# Substitutions in a minibinder against a bacterial glyoxalase-like protein

The target is a bacterial glyoxalase-like domain-containing protein: MEVDHIFICTEYKASEAEMLKNFGLTEGTSNTHLGQGTANRRFFFKNFFLELLWLENVEEAKSETTAPTLLYDRISSKSDDISPFGVCFRPKNPEDKDVKFTSWSYKPSYLPNGLKVDVAKDSSLSEPMWFFLSFASRPDQASPDKAQPLTHSNGISEVTSIEITMPEFNEKFSLPDSKSLGMLNIINGNEHLLKITFDENKQGLSHDFRPTLPLVLKY

The starting design is a 65-residue minibinder: MLTVEEIMKKMTGDQYEEYMAAYQELVKKKRAEGLTNKETLEVFHNLAEKEFASFEAYIAALRAL

The two are predicted to dock like this:
């Protein structure tokens, strides 16, 4: 399996996305997750998308269906101990759509019967929400009438490495080791930080979005 | 004829994106009509209890709600 997208928890309506647009990223379409109580703003690349996620409806986020995801607790928290990230994986091969970590089946109201989200079992709020979508694919594989904008004014094209810093990860963490996850590396550090390298850093540039977003882009 | 469950278990990544687009259209449409989130989900789930000839037939029905 491989990384499909990462969400960052934001304030309501994700005004933080304006920083990404001013930086030179082209915004794609947004989603409302009816029944889950979340909504987003999204930025697409050939092999990945970045999601800014906020609470749209508190009652839905606290509902019996949604509460076990801990999305309400994660997004509403002001604690430095809580990770603001979620990491979604997808199949690397169309022939193998099995989730590769211990999970429970989350069935959000906005998905019909037959679809589910596999959420990592026994993970804590101090680490990213780990989940898997068996039906997700690369943005650049979409048909032209379904394609998101993949061209950015600063020349960024595709993700080549991802580094997530967190103060401490749970030793009961059930994901495969980082070597089996390809471009994703997890590092112990004194903060929650997402660092994404695009295009093997061929431009030799870097941009730090802190403190507004816990995000560094290298390109 | 196929259940929605049978249809969605076989869908492709393009079909998932088409489904999500149709779903977002439905949400926008029902909000403009003054429906609550609960009322919109009921309309969505009631359609999902029916059977369809194909994924395309299901999506067309979803867009017609």
């Amino acid at each position: 399996m491989e990384v499909d997208h990462i969400f960052i928890c934001t304030e309501y309506k994700a005004s933080e996305a304006e920083m990404l647009k001013n930086f030179g990223l082209t915004e794609g379409t947004s989603n409302t997750h009816l029944g889950q109580g979340t909504a987003n703003r999204r930025f697409f690349f050939k092999n990945f998308f970045l999601e800014l996620l906020w609470l749209e409806n508190v009652e839905e986020a606290k509902s019996e269906t949604t509460a076990p995801t801990l999305l309400y607790d994660r997004i509403s928290s002001k604690s430095d101990d809580i990770s603001p990230f979620g990491v979604c994986f997808r199949p690397k091969n169309p022939e193998d759509k099995d989730v590769k970590f211990t999970s429970w089946s989350y069935k959000p109201s906005y998905l019909p019967n037959g679809l589910k989200v596999d959420v990592a079992k026994d993970s804590s709020l101090s680490e990213p929400m780990w989940f898997f979508l068996s039906f997700a694919s690369r943005p650049d594989q979409a048909s032209p009438d379904k394609a998101q904008p993949l061209t950015h004014s600063n020349g960024i094209s595709e993700v080549t490495s991802i580094e997530i810093t967190m103060p401490e990860f749970n030793e009961k963490f059930s994901l495969p080791d980082s070597k089996s996850l390809g471009m994703l590396n997890i590092i112990n550090g004194n903060e929650h930080l997402l660092k994404i390298t695009f295009d093997e850093n061929k431009q030799g540039l870097s941009h730090d979005f802190r403190p507004t977003l816990p995000l560094v882009l290298k390109y | 004829m196929l259940t929605v469950e049978e249809i969605m278990k076989k869908m492709t990544g393009d079909q998932y994106e088409e489904y999500m687009a149709a779903y977002q259209e439905l949400v926008k449409k029902k909000r403009a009509e003054g429906l609550t989130n609960k009322e919109t989900l009921e309309v969505f789930h009631n359609l999902a209890e029916k059977e369809f000839a194909s994924f395309e037939a299901y999506i067309a029905a979803l867009r017609a709600l």

The site is mostly loops. The binder's three helices gather around the target's S109 to L115 stretch, where Y110, P112 and L115 offer nonpolar surface. Helices 2 and 3 also enclose target L34, while the beginning of helix 2 reaches target F135, S143 and K146. All structures and outcomes here are computed predictions, untested by experiment.

## Y to E at position 19, Y to W at position 23

Should both substitutions be made, recognition of the target is predicted to deteriorate sharply. In the starting design, these helix 2 tyrosines hydrogen-bond to the target backbone, Y19 at Y110 and Y23 at L34, and together cover target L34, Y110 and P112. The variant cannot be placed reliably on the target. A charge beside proline or an oversized ring could be responsible, but the two cannot be separated.

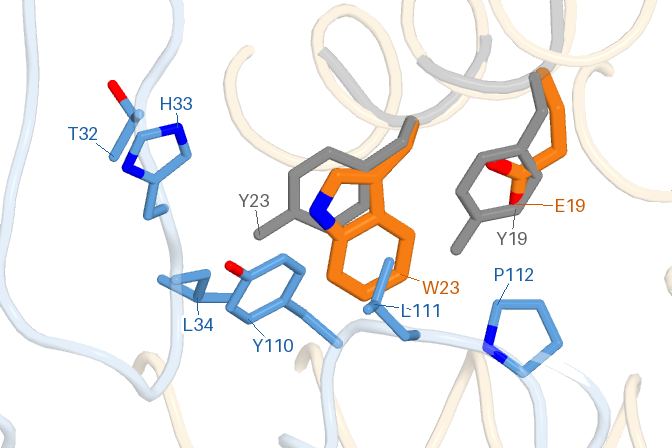
Substitutions to E19 and W23 near target T32, H33, L34 and Y110 to P112, with old side chains gray, new ones orange and target residues blue. The close-ups each come from a single predicted structure, whose polar contacts are dashed; the text counts only contacts that most of the models share.

## V to I at position 4, M to I at position 8

Computationally, this variant binds comparably to the starting design, which is kept. On helix 1, I4 grazes target P112 and N113 as valine does. Binder I8 holds target P112 and L115 and adds G114, but binder E5 and K9 lose that glycine, so contact seems merely redistributed.

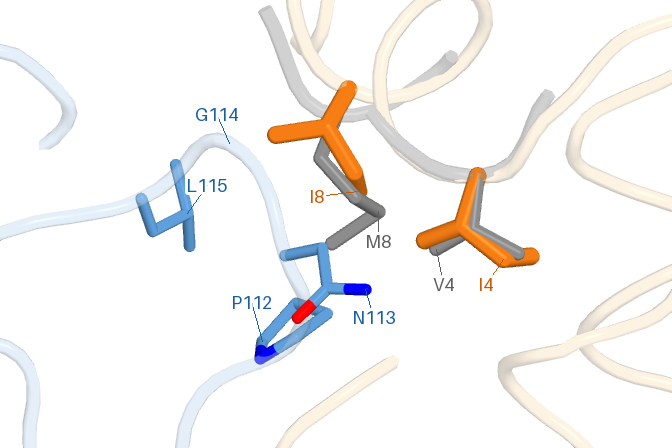
Substitutions to I4 and I8 beside target P112 to L115.

## A to Q at position 48

This substitution seems to help predicted binding and is carried forward. Alanine on helix 3 makes no lasting contact, whereas glutamine rests against target P112. Its extra length probably lets it cover more of a proline already flanked by binder M8, Y19 and F44.

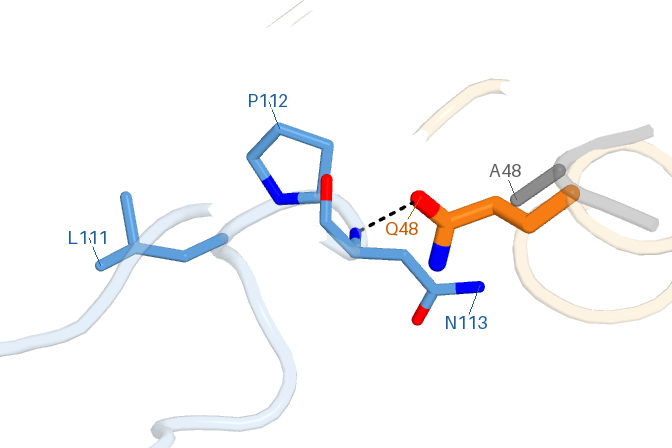
The substitution to Q48 beside target L111, P112 and N113.

## K to A at position 38

The alanine variant is expected to bind much like the best design so far, and K38 stays. Neither side chain at this helix 3 position steadily touches the target, which probably explains the indifference.

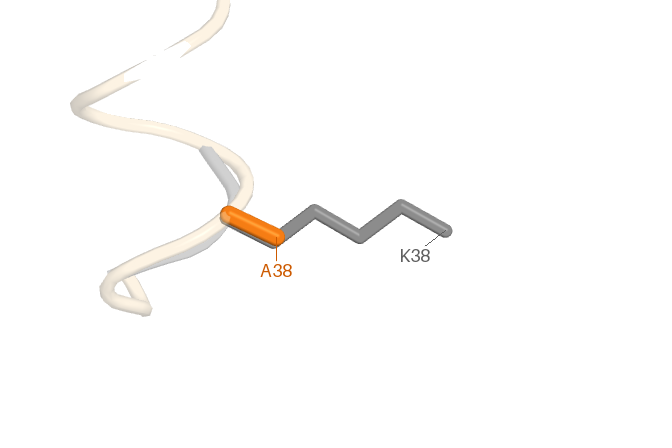
The substitution to A38, with no target residue near enough to draw.

## N to Y at position 37

With this substitution, the modelled interface becomes weaker. Binder N37, on helix 3, lies against target L34 and hydrogen-bonds to E60. Tyrosine keeps L34 but shifts to target E56 and N57, bonding to E56, while binder R31 loses its salt bridge to that glutamate. The ring appears to trade two useful polar interactions for one.

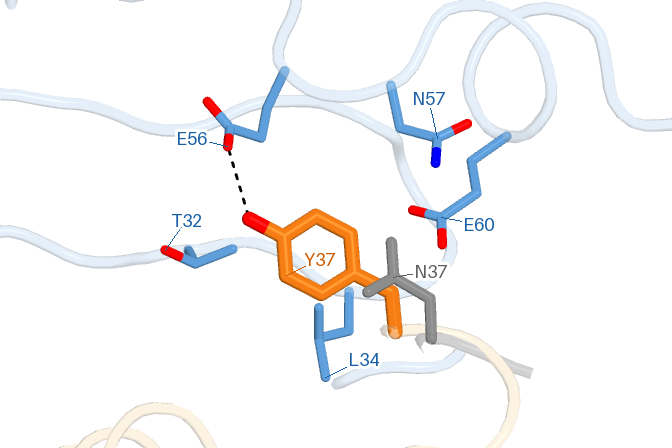
The substitution to Y37 among target L34, E56, N57 and E60.

## Q to H at position 48

Against the best design so far, predicted binding is about equivalent, so Q48 remains. Histidine also covers target P112, suggesting that reach matters more here than the particular polar group. Nearby, binder M8 gains target G114 and binder F44 loses target L111 and P112.

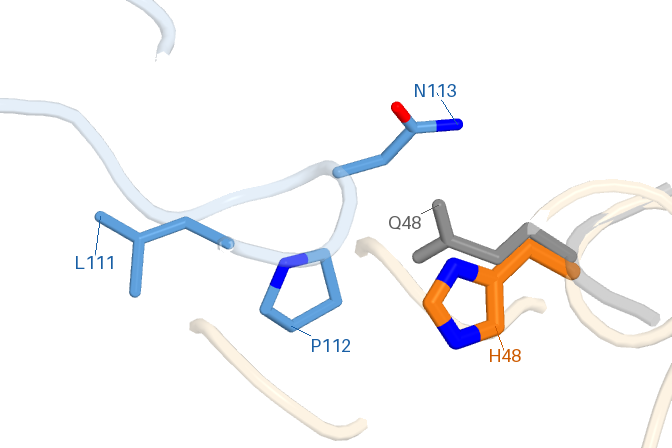
The substitution to H48 beside target L111, P112 and N113.

## L to W at position 41

If tryptophan goes in, recognition is expected to deteriorate greatly. Binder L41, on helix 3, fits against target L34 and S109, which the larger indole only skims. Binder H45 also loses its hydrogen bond to the target S109 backbone, and binder F44 and K9 lose target L111 and G114, respectively. The likely reading is that the ring is too bulky to let the helix seat.

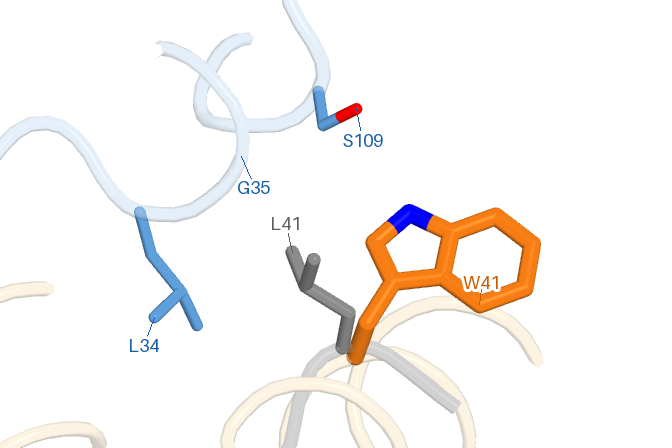
The substitution to W41 near target L34, G35 and S109.

## K to M at position 9, L to Q at position 41

In the calculation, this pair binds about as well as the best design so far and is not retained. Binder Q41 keeps target L34 and hydrogen-bonds to S109, so a polar side chain of roughly leucine's size seems acceptable. M9 on helix 1 only brushes target G114, while binder V4 and Q48 gain contacts with target N113.

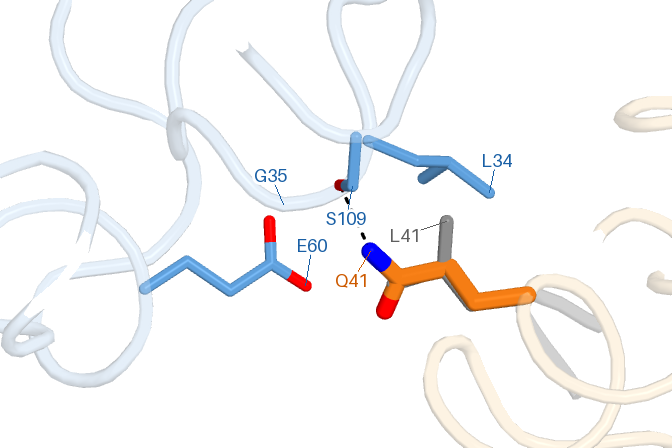
The substitution to Q41 near target L34, G35, E60 and S109.

## V to S at position 4

Serine appears to hurt predicted binding. Valine only grazes target P112 and N113; serine loses the proline, and binder M11 comes away from target F135. Such light contacts explain little, but since isoleucine is tolerated, a nonpolar side chain may help position helix 1.

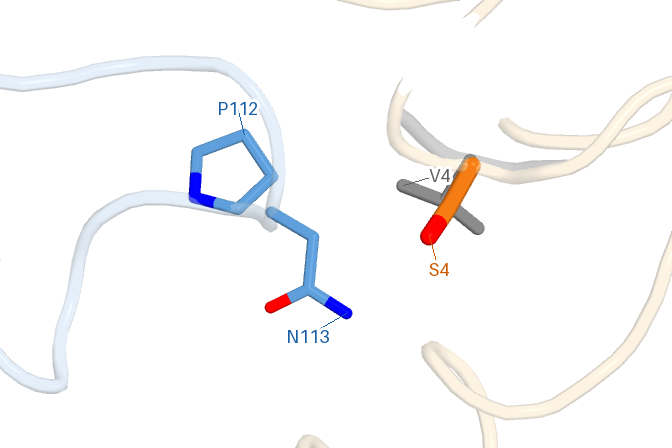
The substitution to S4 beside target P112 and N113.

## G to D at position 13, Y to I at position 16

Together these make modelled binding far worse. Early in helix 2, Y16 spans target L115 and F135, whereas isoleucine reaches only F135. D13, like glycine, makes only glancing contact. Binder E17 gains target K146, but binder K9 and M11 lose their packing and D14 loses its bond to the target S143 backbone. Either the missing ring or the added carboxylate could unsettle this corner.

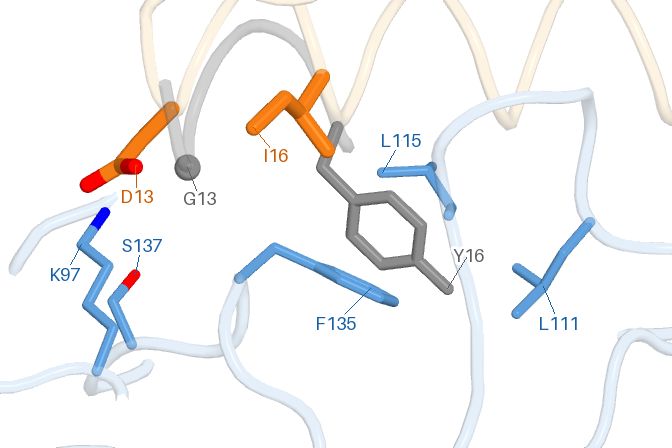
Substitutions to D13 and I16 near target K97, L111, L115, F135 and S137.

## E to W at position 17, N to L at position 37

Under these substitutions, the interface is predicted to weaken. W17 on helix 2 gains broad contact with the target's F44, R138, P139 and A142 and bonds to S137. However, binder L37 loses target E60, binder Y16 leaves target L115, and hydrogen bonds around target T32 rearrange. Both replacements of N37 forfeit E60 and fare worse, which suggests that bond matters, though tryptophan may contribute here.

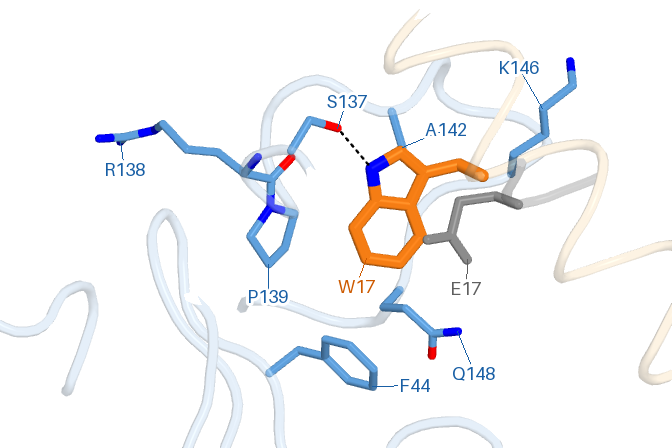
The substitution to W17 among target F44, S137, R138, P139, A142 and K146.

## K to E at position 9, Y to F at position 19

Compared with the best design so far, computed binding is much the same, and neither substitution is kept. Binder F19 gives up the hydrogen bond to the target Y110 backbone but still covers P112, so the ring seems more important than its hydroxyl. Binder E9 leaves target G114, which binder M8 picks up.

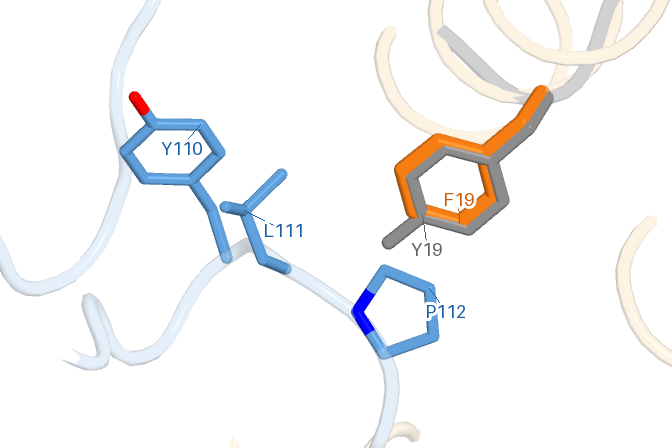
The substitution to F19 beside target Y110, L111 and P112.

## Q to T at position 24

Should threonine replace glutamine, predicted recognition deteriorates. From helix 2, Q24 lies along target N31 and hydrogen-bonds to the T32 backbone. Threonine bonds to N31 instead, probably being too short to reach further. New contacts from binder D14 to target A142 and binder M20 to target N31 apparently do not compensate.

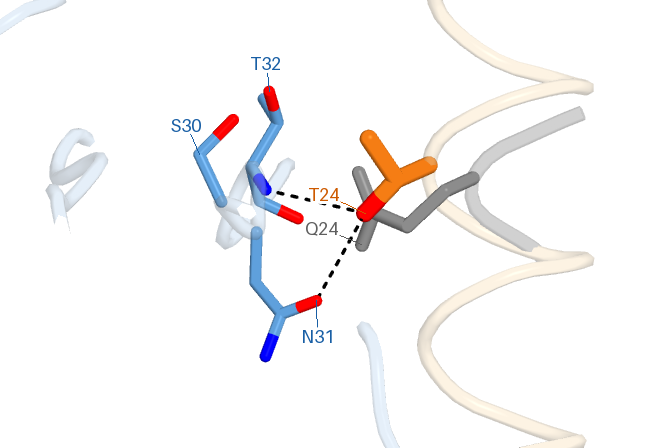
The substitution to T24 beside target S30, N31 and T32.

## M to Y at position 20, Q to T at position 48

Computationally, this variant binds far less favorably than the best design so far. On helix 2, M20 only brushes target N31 and Y110, while tyrosine presses against both and bonds to H33. Binder T48 largely withdraws from target P112. That loss fits a need for reach at position 48, but the contacts alone do not explain so large a drop, and Y20 may share the blame.

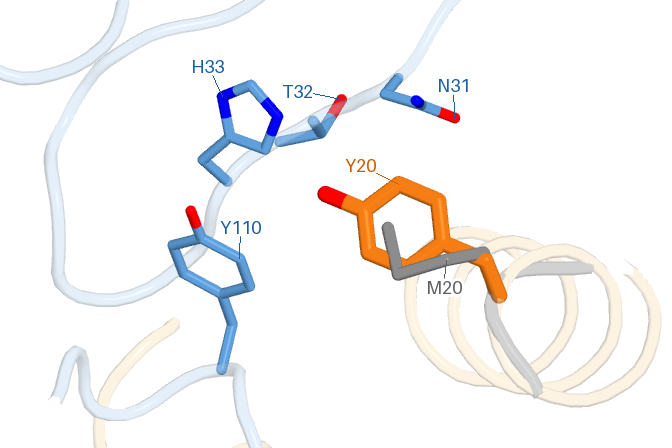
The substitution to Y20 among target N31, T32, H33 and Y110.

## E to L at position 17, M to E at position 20

This pair looks helpful to predicted binding and becomes part of the best design so far. Binder E20 hydrogen-bonds to target N31 and forms a salt bridge with R42, polar partners that methionine serves poorly. Binder L17 settles against target A142 and K146, where glutamate only grazes the lysine. Elsewhere, binder V4 and Q48 gain target N113, and binder Y23 loses its packing against target L34. Either substitution could supply the benefit.

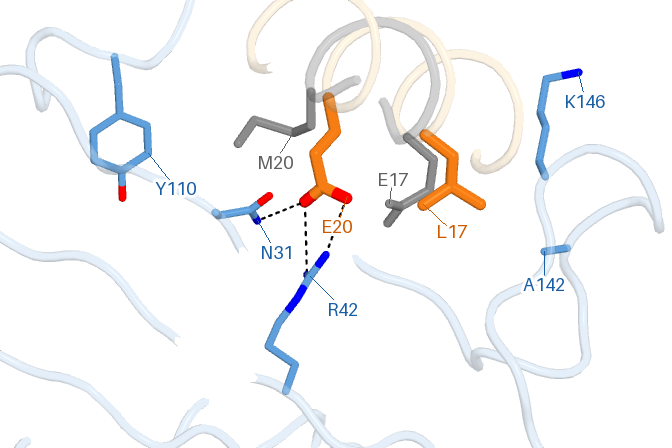
Substitutions to L17 and E20 near target N31, R42, Y110, A142 and K146.

## M to V at position 11, Y to F at position 23

These substitutions make the design bind better in the model, and both are carried forward. Binder Y23 now rests only on target Y110, whereas phenylalanine covers L34 too, perhaps settling more easily without a hydroxyl. V11, in the loop after helix 1, touches target L115 and F135 less than methionine does. Binder F44 loses target Y110, and binder Q48 its bond to target N113. The contacts point toward F23, but its effect is not isolated.

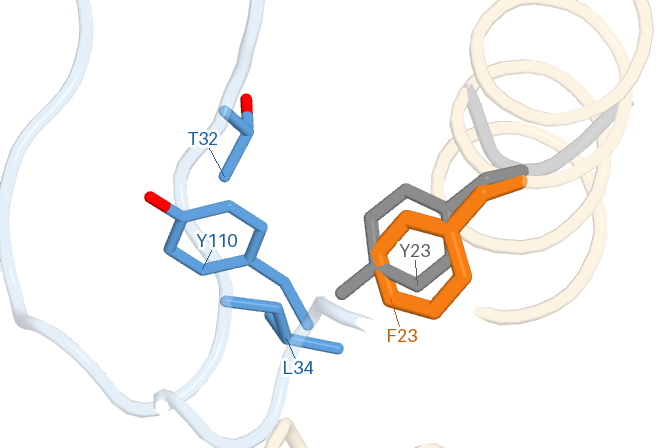
The substitution to F23 beside target T32, L34 and Y110.

## L to I at position 17

With isoleucine, the interface is expected to become neither stronger nor weaker, so L17 stays. Isoleucine keeps target K146 but loses A142, suggesting that the alanine contact is dispensable.

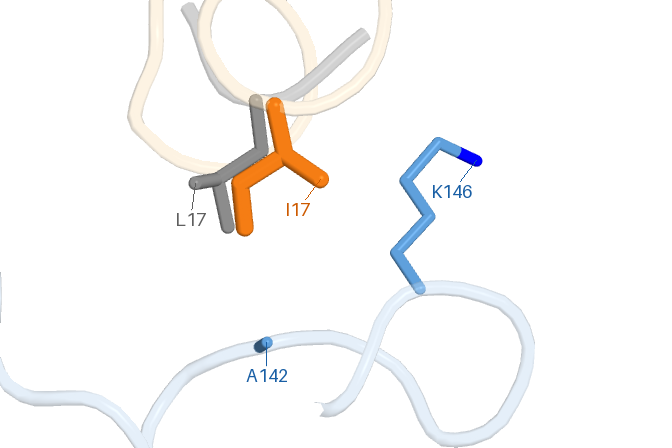
The substitution to I17 beside target A142 and K146.

## D to Q at position 14

Set against the best design so far, modelled binding is comparable, and D14 remains. Near the start of helix 2, both residues hydrogen-bond to the backbone and side chain of target S143, so those bonds probably matter more than the charge. Glutamine loses target K146, which binder A21 now touches and the similarly charged binder R63 approaches. Binder V11 gains target L115.

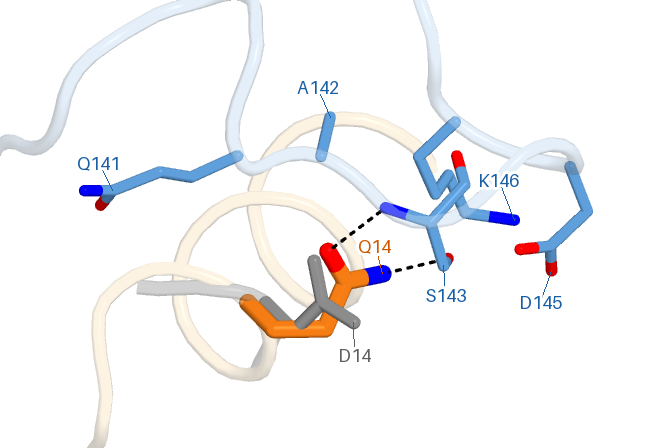
The substitution to Q14 near target Q141, A142, S143, D145 and K146.

## The final design and what the target wants

The best design overall carries M to V at position 11, E to L at position 17, M to E at position 20, Y to F at position 23 and A to Q at position 48. Its predicted binding is far better than that of the start, and its interface is confidently modelled.

Its sequence is: MLTVEEIMKKVTGDQYLEYEAAFQELVKKKRAEGLTNKETLEVFHNLQEKEFASFEAYIAALRAL

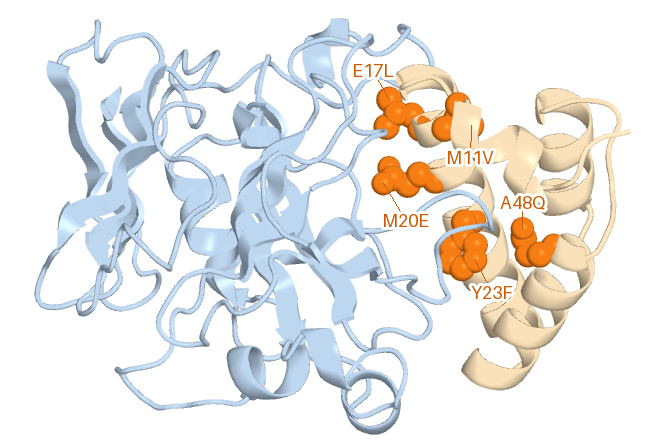
The final complex, with the target pale blue, the binder pale orange and side chains that differ from the start as orange spheres.

The predictions favor a binder that encloses two nonpolar patches. Around target P112 and L115, they favor aliphatic residues at binder positions 4 and 8, aromatic rings at 16 and 19, and glutamine or histidine at 48, with binder F44 completing the cover. Around target L34 and Y110, they favor phenylalanine at binder position 23 and a medium-sized side chain at 41, alongside binder V27 and T40.

At the edges, they favor polar groups of suitable length: binder E20 for target N31 and R42, Q24 for the target T32 backbone, N37 for target E60, R31 for target E56, and aspartate or glutamine at 14 for target S143. Leucine or isoleucine suits binder position 17, while 9 and 38 appear tolerant. The preferences at 8, 16, 17, 19, 20 and 23 rest largely on paired substitutions and are less certain.

They disfavor tryptophan at binder position 41, serine at 4, threonine at 24 and replacements at 37 that abandon target E60. Every variant that introduces a tryptophan or tyrosine fares worse, even when the ring gains contacts, so added bulk seems a poor trade for interactions already in place.